# Shaping a nanobody against a Dyella antitoxin

How does a binder cover exposed hydrophobic side chains without stranding the polar groups between them? The target, an antitoxin Xre/MbcA/ParS toxin-binding domain-containing protein from Dyella, poses this problem on a largely helical surface where leucine, methionine and tryptophan mingle with serine and asparagine. All structures and binding effects described here are computed, not measured.

Target sequence: MMAEKSCFEKILVDIRRVDAMRDTLLSEAFSALEIMQSNLASMLLLNVGDRHLAERWMSTHRRAFGGRTAYEMLVDGELDVVWEKVSSEGREFDSIELGS

Starting nanobody: QVQLQESGGGLVQAGGSLRLSCAASGYTGIFAITGWYRQAPGKEREFVAAIFDDGSTDYADSVKGRFTISRDNAKNTVYLQMNSLKPEDTAVYYCAALRESSGSSSYWGQGTQVTVSS

Predicted complex (target, then binder):
């Protein structure tokens, strides 16, 4: 019990550390987006209404992107597709899904 | 607190024109983005047009060439000139804006009805 509990506590600590690192990286990525693609970032923030939700929106895998994230789409040169999704999706921002 | 008030909606015949206004109060700077969205009964809200702080604009394909967004900074007002209106343009039109500050929320107006009769 004590050895097993200690194992799960370490696992939980590690998971929390990874989550915190991810949150930091997502915030840094969005700050870069605000510089490199300011109009896209502004459009997304307008529609989502919350910066943390917008940060996660950019990193969510989406069926509309063939399973890629918006950042992967930008790397692949698909800015126009990301723009269209952000600009045309008003009500869908109500349901931001992580990992989907 | 920032408030957006739309005006200029109404009933118009197909082929006619309307000019919507979005007046902002509680903020005197330039918004990072101000945009127009619309929602028809039974449909999802859709993007219409936006104007950014650098003055650039963007439009939905369905309204390009017919609608023009502009800004009068002295009056804190953004306009949507809608020409060659079609019955499919019938909707409630909402103004939305984002201040430049990080972490800030977007602001949305109450909406104004535009009805285009055939």
């Amino acid at each position: 019990m004590m050895a097993e509990k200690s194992c799960f506590e370490k696992i939980l600590v590690d998971i929390r550390r990874v989550d915190a690192m991810r949150d930091t990286l997502l915030s840094e990525a969005f700050s870069a987006l605000e510089i490199m693609q300011s109009n896209l970032a502004s459009m997304l923030l307008l529609n989502v209404g919350d910066r943390h939700l917008a940060e996660r929106w950019m990193s969510t895998h989406r069926r509309a992107f063939g399973g890629r994230t918006a950042y992967e789409m930008l790397v692949d040169g698909e800015l126009d597709v990301v723009w269209e999704k952000v600009s045309s999706e008003g009500r869908e921002f109500d349901s931001i899904e992580l990992g989907s | 607190q920032v408030q957006l008030q739309e005006s200029g909606g109404g009933l118009v015949q197909a082929g006619g024109s309307l000019r919507l206004s979005c007046a902002a109060s509680g903020y005197t700077g330039i918004f990072a983005i101000t945009g127009w969205y619309r929602q028809a009964p039974g449909k999802e809200r859709e993007f219409v047009a936006a104007i950014f702080d650098d003055g650039s604009t963007d439009y939905a394909d369905s309204v390009k060439g017919r609608f023009t967004i502009s800004r009068d900074n002295a009056k804190n007002t953004v306009y949507l000139q809608m020409n060659s209106l079609k019955p499919e343009d019938t909707a409630v039109y909402y103004c939305a804006a984002l201040r430049e500050s990080s972490g800030s929320s977007s602001y949305w107006g109450q909406g104004t009805q535009v009805t285009v009769s055939s």

Numbering is sequential along each chain, with no antibody scheme. At the start, the binder's Ile33, Tyr37, Ala96, Leu98 and Ser106 surround target Leu46, while its Phe52 and Asp58 meet target Trp83. Each step makes substitutions in the binder and is compared with the baseline, the best design so far.

## 1. S56Q + G103P

S56Q + G103P is predicted to weaken binding. In the baseline, CDR2 Ser56 hydrogen-bonds to target Asn39, and CDR3 Gly103 grazes target Arg51. The variant cannot be placed reliably, so the cause is uncertain: glutamine may overreach its partner, or proline may restrict the loop.

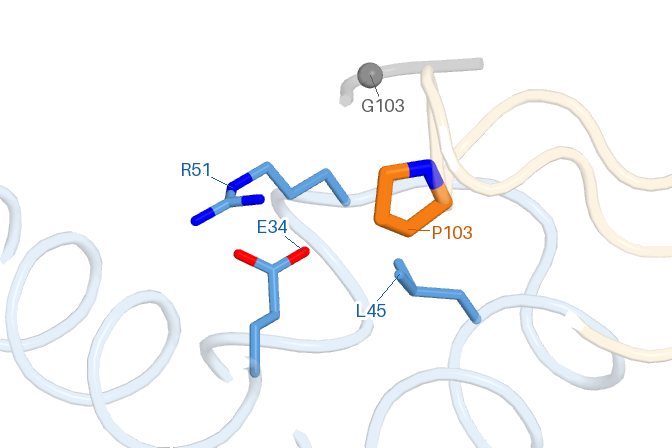
G103P is overlaid on the baseline pose near target Glu34, Leu45 and Arg51, with the old residue gray, the new orange and the target blue. Each close-up shows one of several predicted models, with close polar atoms joined by dashes; the text goes by what most predictions agree on, which may be fewer bonds.

## 2. F52A + S56D + S102L

Predicted binding is weaker with F52A + S56D + S102L. CDR2 Phe52 rests against target Asn39, Ser42 and Trp83, a surface alanine is probably too small to cover. Hydrogen-bonding Ser56 changes too, as does CDR3 Ser102 near target Arg51, and no dependable structure separates their effects.

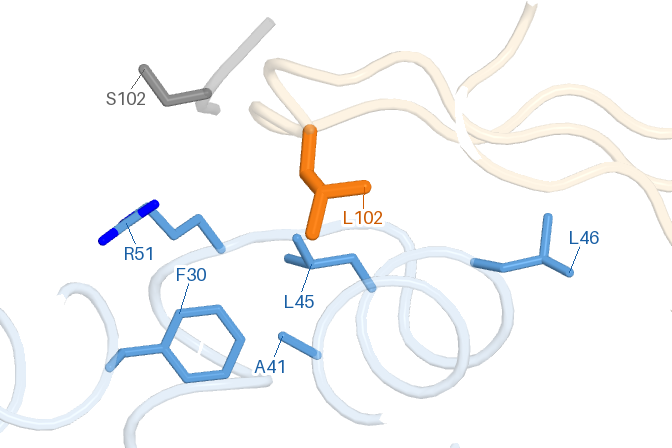
S102L is overlaid on the baseline pose near target Phe30, Leu45 and Arg51.

## 3. I33N + A97L + S105T

Together, I33N + A97L + S105T weaken predicted binding. CDR1 Ile33 covers target Ser42, Met43 and Leu46; in CDR3, Ala97 only brushes that leucine and Ser105 has no lasting contact. The new geometry is uncertain, but burying a polar amide against this mostly greasy patch could be costly.

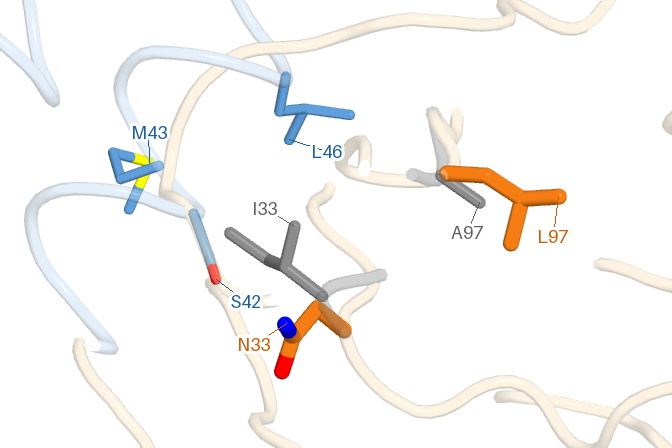
I33N and A97L are superimposed on the baseline pose beside target Ser42, Met43 and Leu46.

## 4. L98N + S104K + S105A

The CDR3 substitutions L98N + S104K + S105A are predicted to weaken binding. Binder Leu98 lies against target Ser42, Leu45 and Leu46, whereas Ser104 merely skims target Gly49. Lost hydrophobic packing is a plausible cause, though the variant's placement is unresolved and no substitution is isolated.

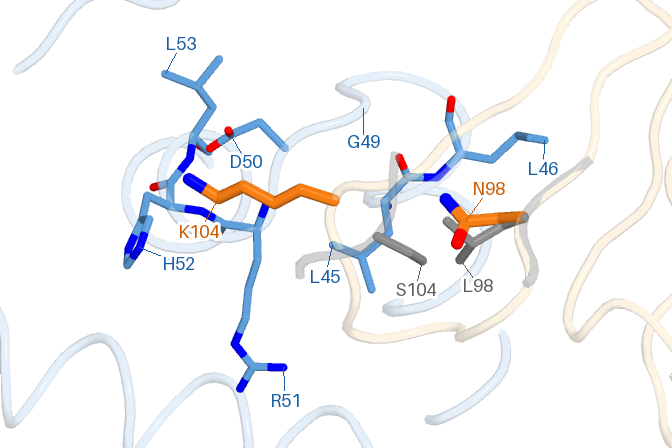
S104K and L98N are overlaid on the baseline pose near target Leu45, Leu46 and Gly49.

## 5. I33V

I33V is predicted to strengthen binding and becomes the baseline. Valine, one carbon smaller, still meets target Ser42 and Leu46 but no longer reaches target Met43. It keeps the branched, nonpolar character and may fit more comfortably, although the contacts alone do not explain the gain.

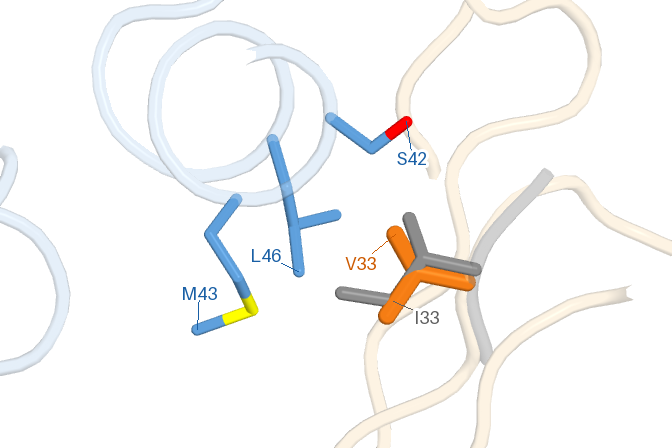
I33V is shown with target Ser42, Met43 and Leu46.

## 6. S104R

With S104R, predicted binding is much weaker. Ser104 lightly touches target Gly49, Asp50 and Arg51, and its long, positively charged replacement leaves the complex without a trustworthy arrangement. The reason is unclear, but a nearby aspartate evidently does not guarantee a useful charge pair.

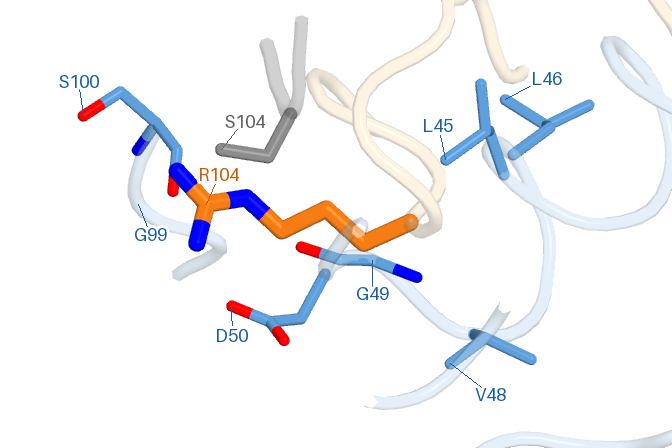
S104R is overlaid on the baseline pose near target Val48, Gly49 and Asp50.

## 7. F52W

F52W is predicted to weaken binding greatly. Phe52 now sits among target Asn39, Ser42, Met43 and Trp83. Tryptophan is also aromatic, but its larger ring system may fit this space poorly; the variant's model is too uncertain to confirm that.

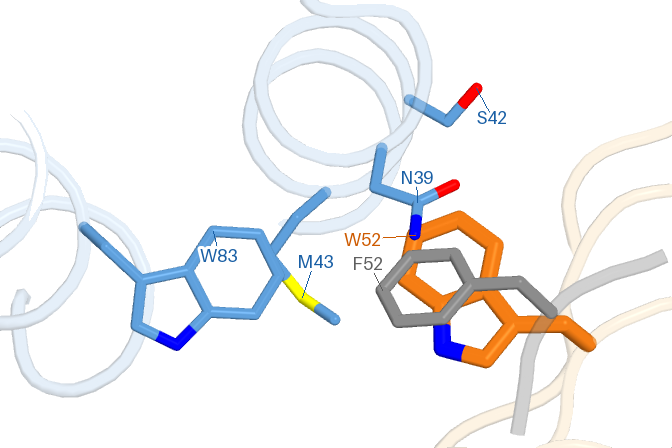
F52W is shown with target Asn39, Ser42, Met43 and Trp83.

## 8. S56N + S104R + S106R

Predicted binding is stronger with S56N + S104R + S106R, and all three are carried forward. Where Ser106 simply leans on target Leu46, CDR3 Arg106 contacts target Leu46 and Gly49 and hydrogen-bonds to the backbone of target Leu46 and Asn47. Arginine suits such a site, offering a hydrocarbon stem and a tip rich in hydrogen-bond donors. Asn56 only grazes target Asn39, giving up serine's hydrogen bond, and Arg104 has no stable partner.

The binder also shifts. Its Asp54 and Asp58 gain hydrogen bonds to target Asn39 and Ser87 respectively, its Glu44 meets target Arg91, and its Ala96 leaves target Leu46. No single substitution can take the credit, but S104R, damaging alone, is tolerated in this company.

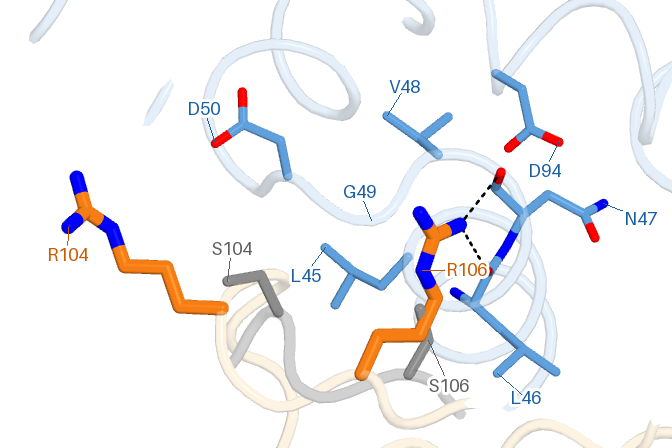
S106R and S104R are shown near target Leu45, Leu46, Asn47 and Gly49.

## 9. S101P

S101P leaves predicted binding about the same and is not kept. In CDR3, proline retains serine's contact with target Glu34 and adds a backbone hydrogen bond to target Arg51, while framework Glu44 parts from target Arg91. The gain and loss may offset each other.

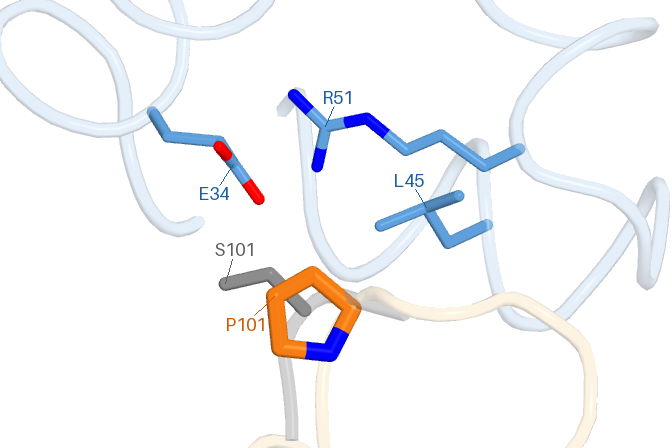
S101P is shown with target Glu34, Leu45 and Arg51.

## 10. E100N + S101T

E100N + S101T is predicted to strengthen binding and joins the baseline. CDR3 position 100 loses a negative charge but has no persistent contact before or after, and Thr101 gives up serine's contact with target Glu34. These contacts do not account for the improvement.

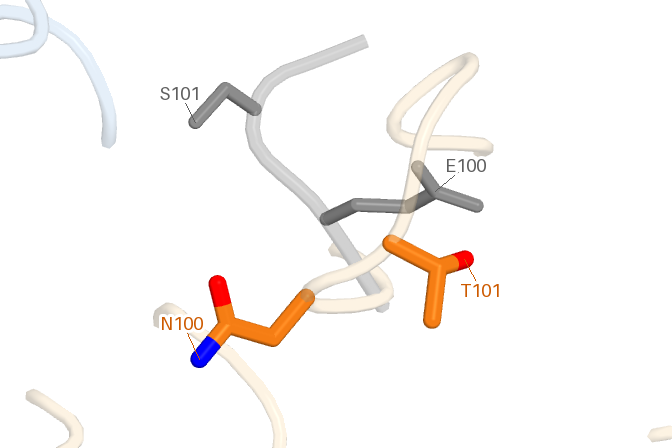
S101T and E100N are shown with the old binder overlaid on the new pose and no target residue close enough to draw.

## 11. F52Y + D54W + L98V

Predicted binding is far weaker after F52Y + D54W + L98V. Three working contacts change: Phe52 gains a hydroxyl, a bulky ring replaces the Asp54 carboxylate that bonds to target Asn39, and binder Leu98 shortens beside target Ser42 and Leu45. With no credible placement for the variant, any could be responsible.

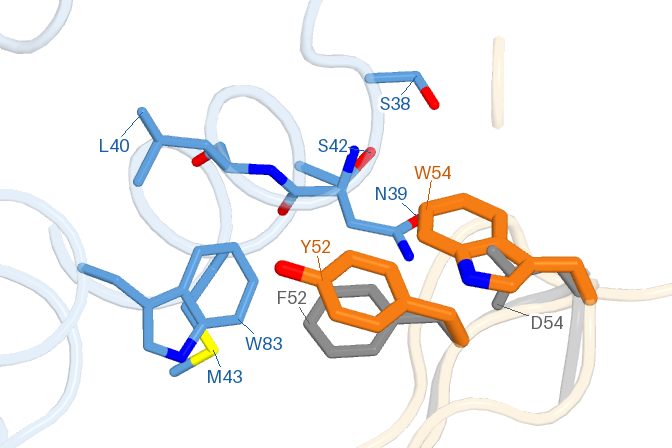
F52Y and D54W are overlaid on the baseline pose near target Asn39, Ser42 and Trp83.

## 12. G55D + R99E

G55D + R99E gives stronger predicted binding, and both substitutions are kept. Neither CDR2 position 55 nor CDR3 position 99 steadily touches the target in either design. The binder becomes more negative, so longer-range electrostatics might contribute, but direct contacts offer no explanation.

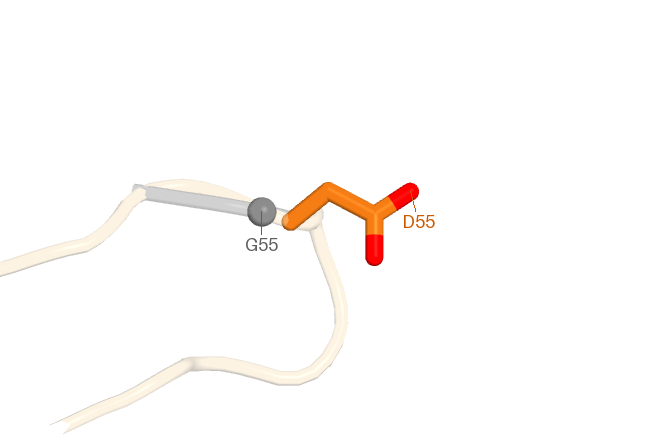
G55D is shown with no target residue near enough to draw.

## 13. V33Y + F52N

V33Y + F52N is predicted to weaken binding sharply. Val33 fits against target Ser42 and Leu46, and Phe52 covers the adjoining patch through to target Trp83. No reliable complex emerges; tyrosine may crowd the first site while asparagine underfills the second.

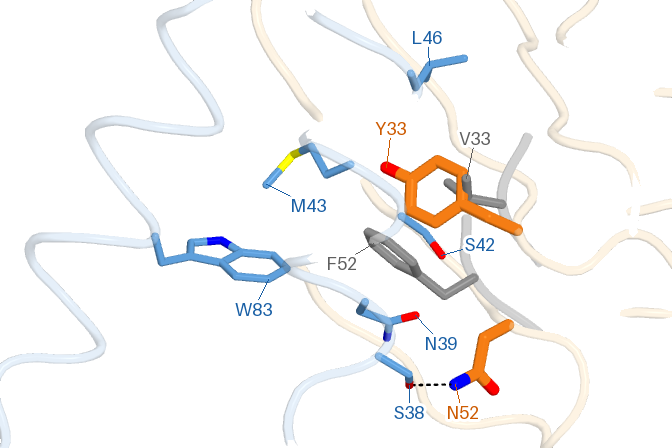
F52N and V33Y are shown with target Asn39, Ser42, Leu46 and Trp83.

## 14. G35D + A97G

With G35D + A97G, predicted binding is much weaker. CDR1 Gly35 and CDR3 Ala97 both lie just within reach of target Leu46. Aspartate could force a charge against that leucine, and glycine could loosen the base of CDR3, though the variant's own contacts cannot be established.

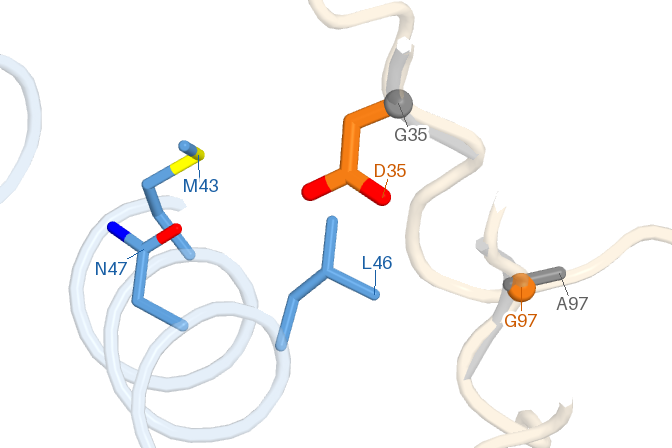
G35D and A97G are superimposed on the baseline pose near target Met43, Leu46 and Asn47.

## 15. F52W + N56S + D58P

F52W + N56S + D58P weakens predicted binding substantially. Trp52 keeps phenylalanine's neighbours and adds a hydrogen bond to target Asn39, which Ser56, like Asn56, only brushes. CDR2 Pro58 still touches target Trp83 but loses aspartate's hydrogen bonds to it and to target Ser87. Binder Asp54 also releases target Asn39, while Ala96 regains target Leu46. The polar losses may outweigh the gains, although F52W is already unfavorable alone.

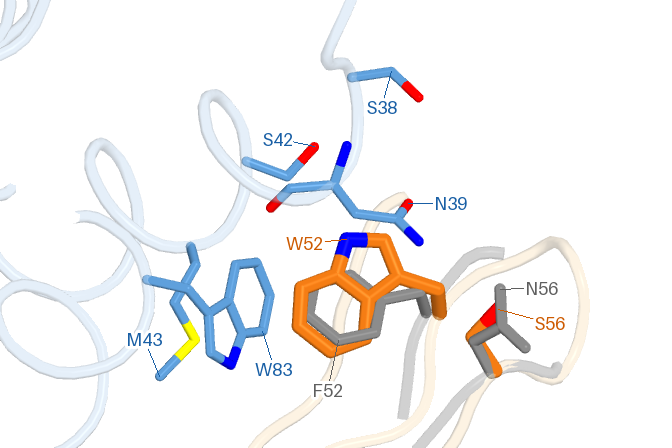
F52W and N56S are shown with target Asn39, Ser42, Met43 and Trp83.

## 16. T34K + R106I

Predicted binding is far weaker with T34K + R106I. Ile106 preserves packing against target Leu46 and Gly49, but its side chain cannot make arginine's hydrogen bond to the Leu46 backbone. CDR1 Lys34 loses threonine's faint contact with that leucine, which binder Ala96 now meets. The binder's Glu44, Phe52 and Arg104 lose target Arg91, Ser42 and Leu45 respectively. The missing hydrogen bond may matter, but T34K could contribute too.

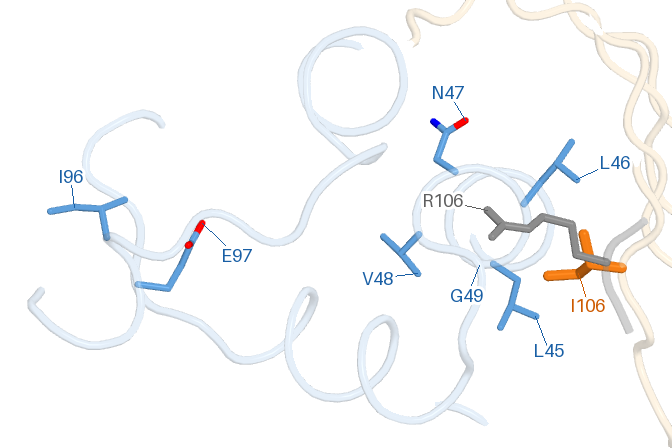
R106I is shown near target Leu45, Leu46, Asn47 and Gly49.

## 17. N56S + D58E + S102P

N56S + D58E + S102P makes little difference to predicted binding, so the baseline stands. The longer Glu58 stays against target Trp83 but loses the hydrogen bonds to it and to target Ser87. In possible compensation, Ser56 and Arg104 hydrogen-bond to target Asn39 and Ser42 respectively, and Ala96 meets target Leu46. Binder position 102 remains without a steady partner.

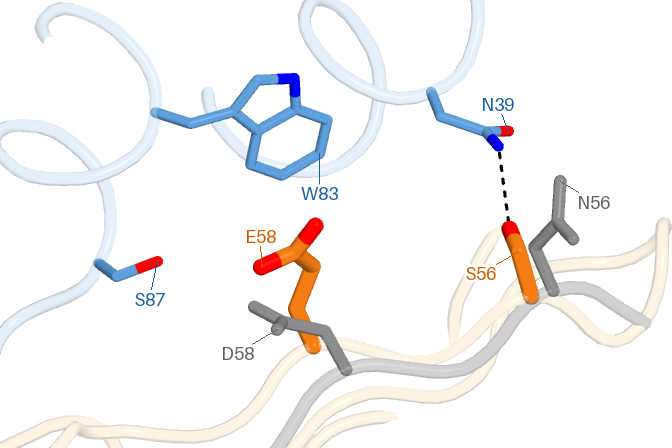
D58E and N56S are shown with target Asn39, Trp83 and Ser87.

## 18. F52W + D58P + R106G

F52W + D58P + R106G is predicted to weaken binding severely. It enlarges the ring at position 52 and removes the side chains that hydrogen-bond to target Trp83, Ser87 and the Leu46 backbone. The variant has no well-defined placement, perhaps because several anchors change together.

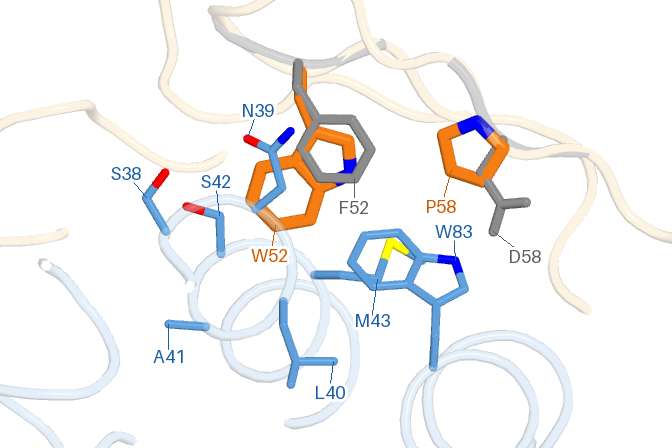
F52W and D58P are overlaid on the baseline pose near target Asn39, Met43 and Trp83.

## The final design and what this target wants

The best design is the baseline from step 12, carrying I33V + G55D + S56N + R99E + E100N + S101T + S104R + S106R. Its predicted binding is much stronger than the starting nanobody's, and its interface is modelled with moderate confidence.

Final nanobody: QVQLQESGGGLVQAGGSLRLSCAASGYTGIFAVTGWYRQAPGKEREFVAAIFDDDNTDYADSVKGRFTISRDNAKNTVYLQMNSLKPEDTAVYYCAALENTSGRSRYWGQGTQVTVSS

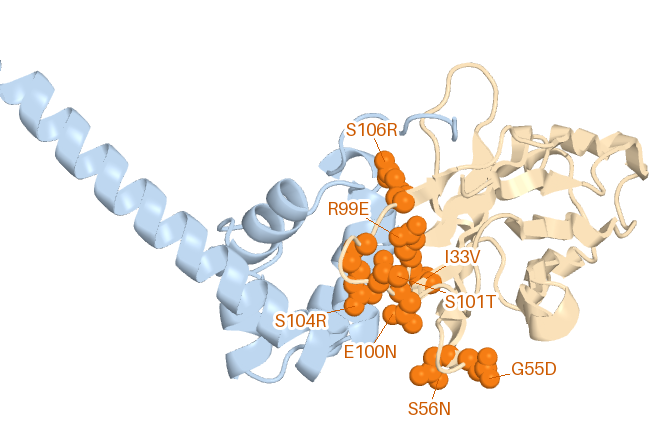
The final complex shows the target in pale blue and the binder in pale orange, with side chains that differ from the start as orange spheres.

The predictions favor compact hydrophobic cover for target Ser42, Leu45 and Leu46, supplied by binder Val33 and Leu98. At binder position 52 they favor phenylalanine against target Met43 and Trp83: every variant replacing it fares worse, though only tryptophan is tested alone. The framework contributes as well, with Tyr37 on target Leu46 and Asn47, Phe47 on target Met43 and Ser87, Glu44 on target Arg91, and Trp108 on the target's own Leu98.

Around that core, the predictions favor polar partners: Arg106 for the target Leu46 backbone, Asp54 for target Asn39, and Asp58 for target Trp83 and Ser87, although Glu58 is tolerated in one combination. Binder Arg104 ends up in a salt bridge with target Glu34, but its value depends on the accompanying substitutions. The combinations to avoid are those that put polar or bulky groups into the hydrophobic core, or strip hydrogen-bonding side chains from binder positions 58 and 106.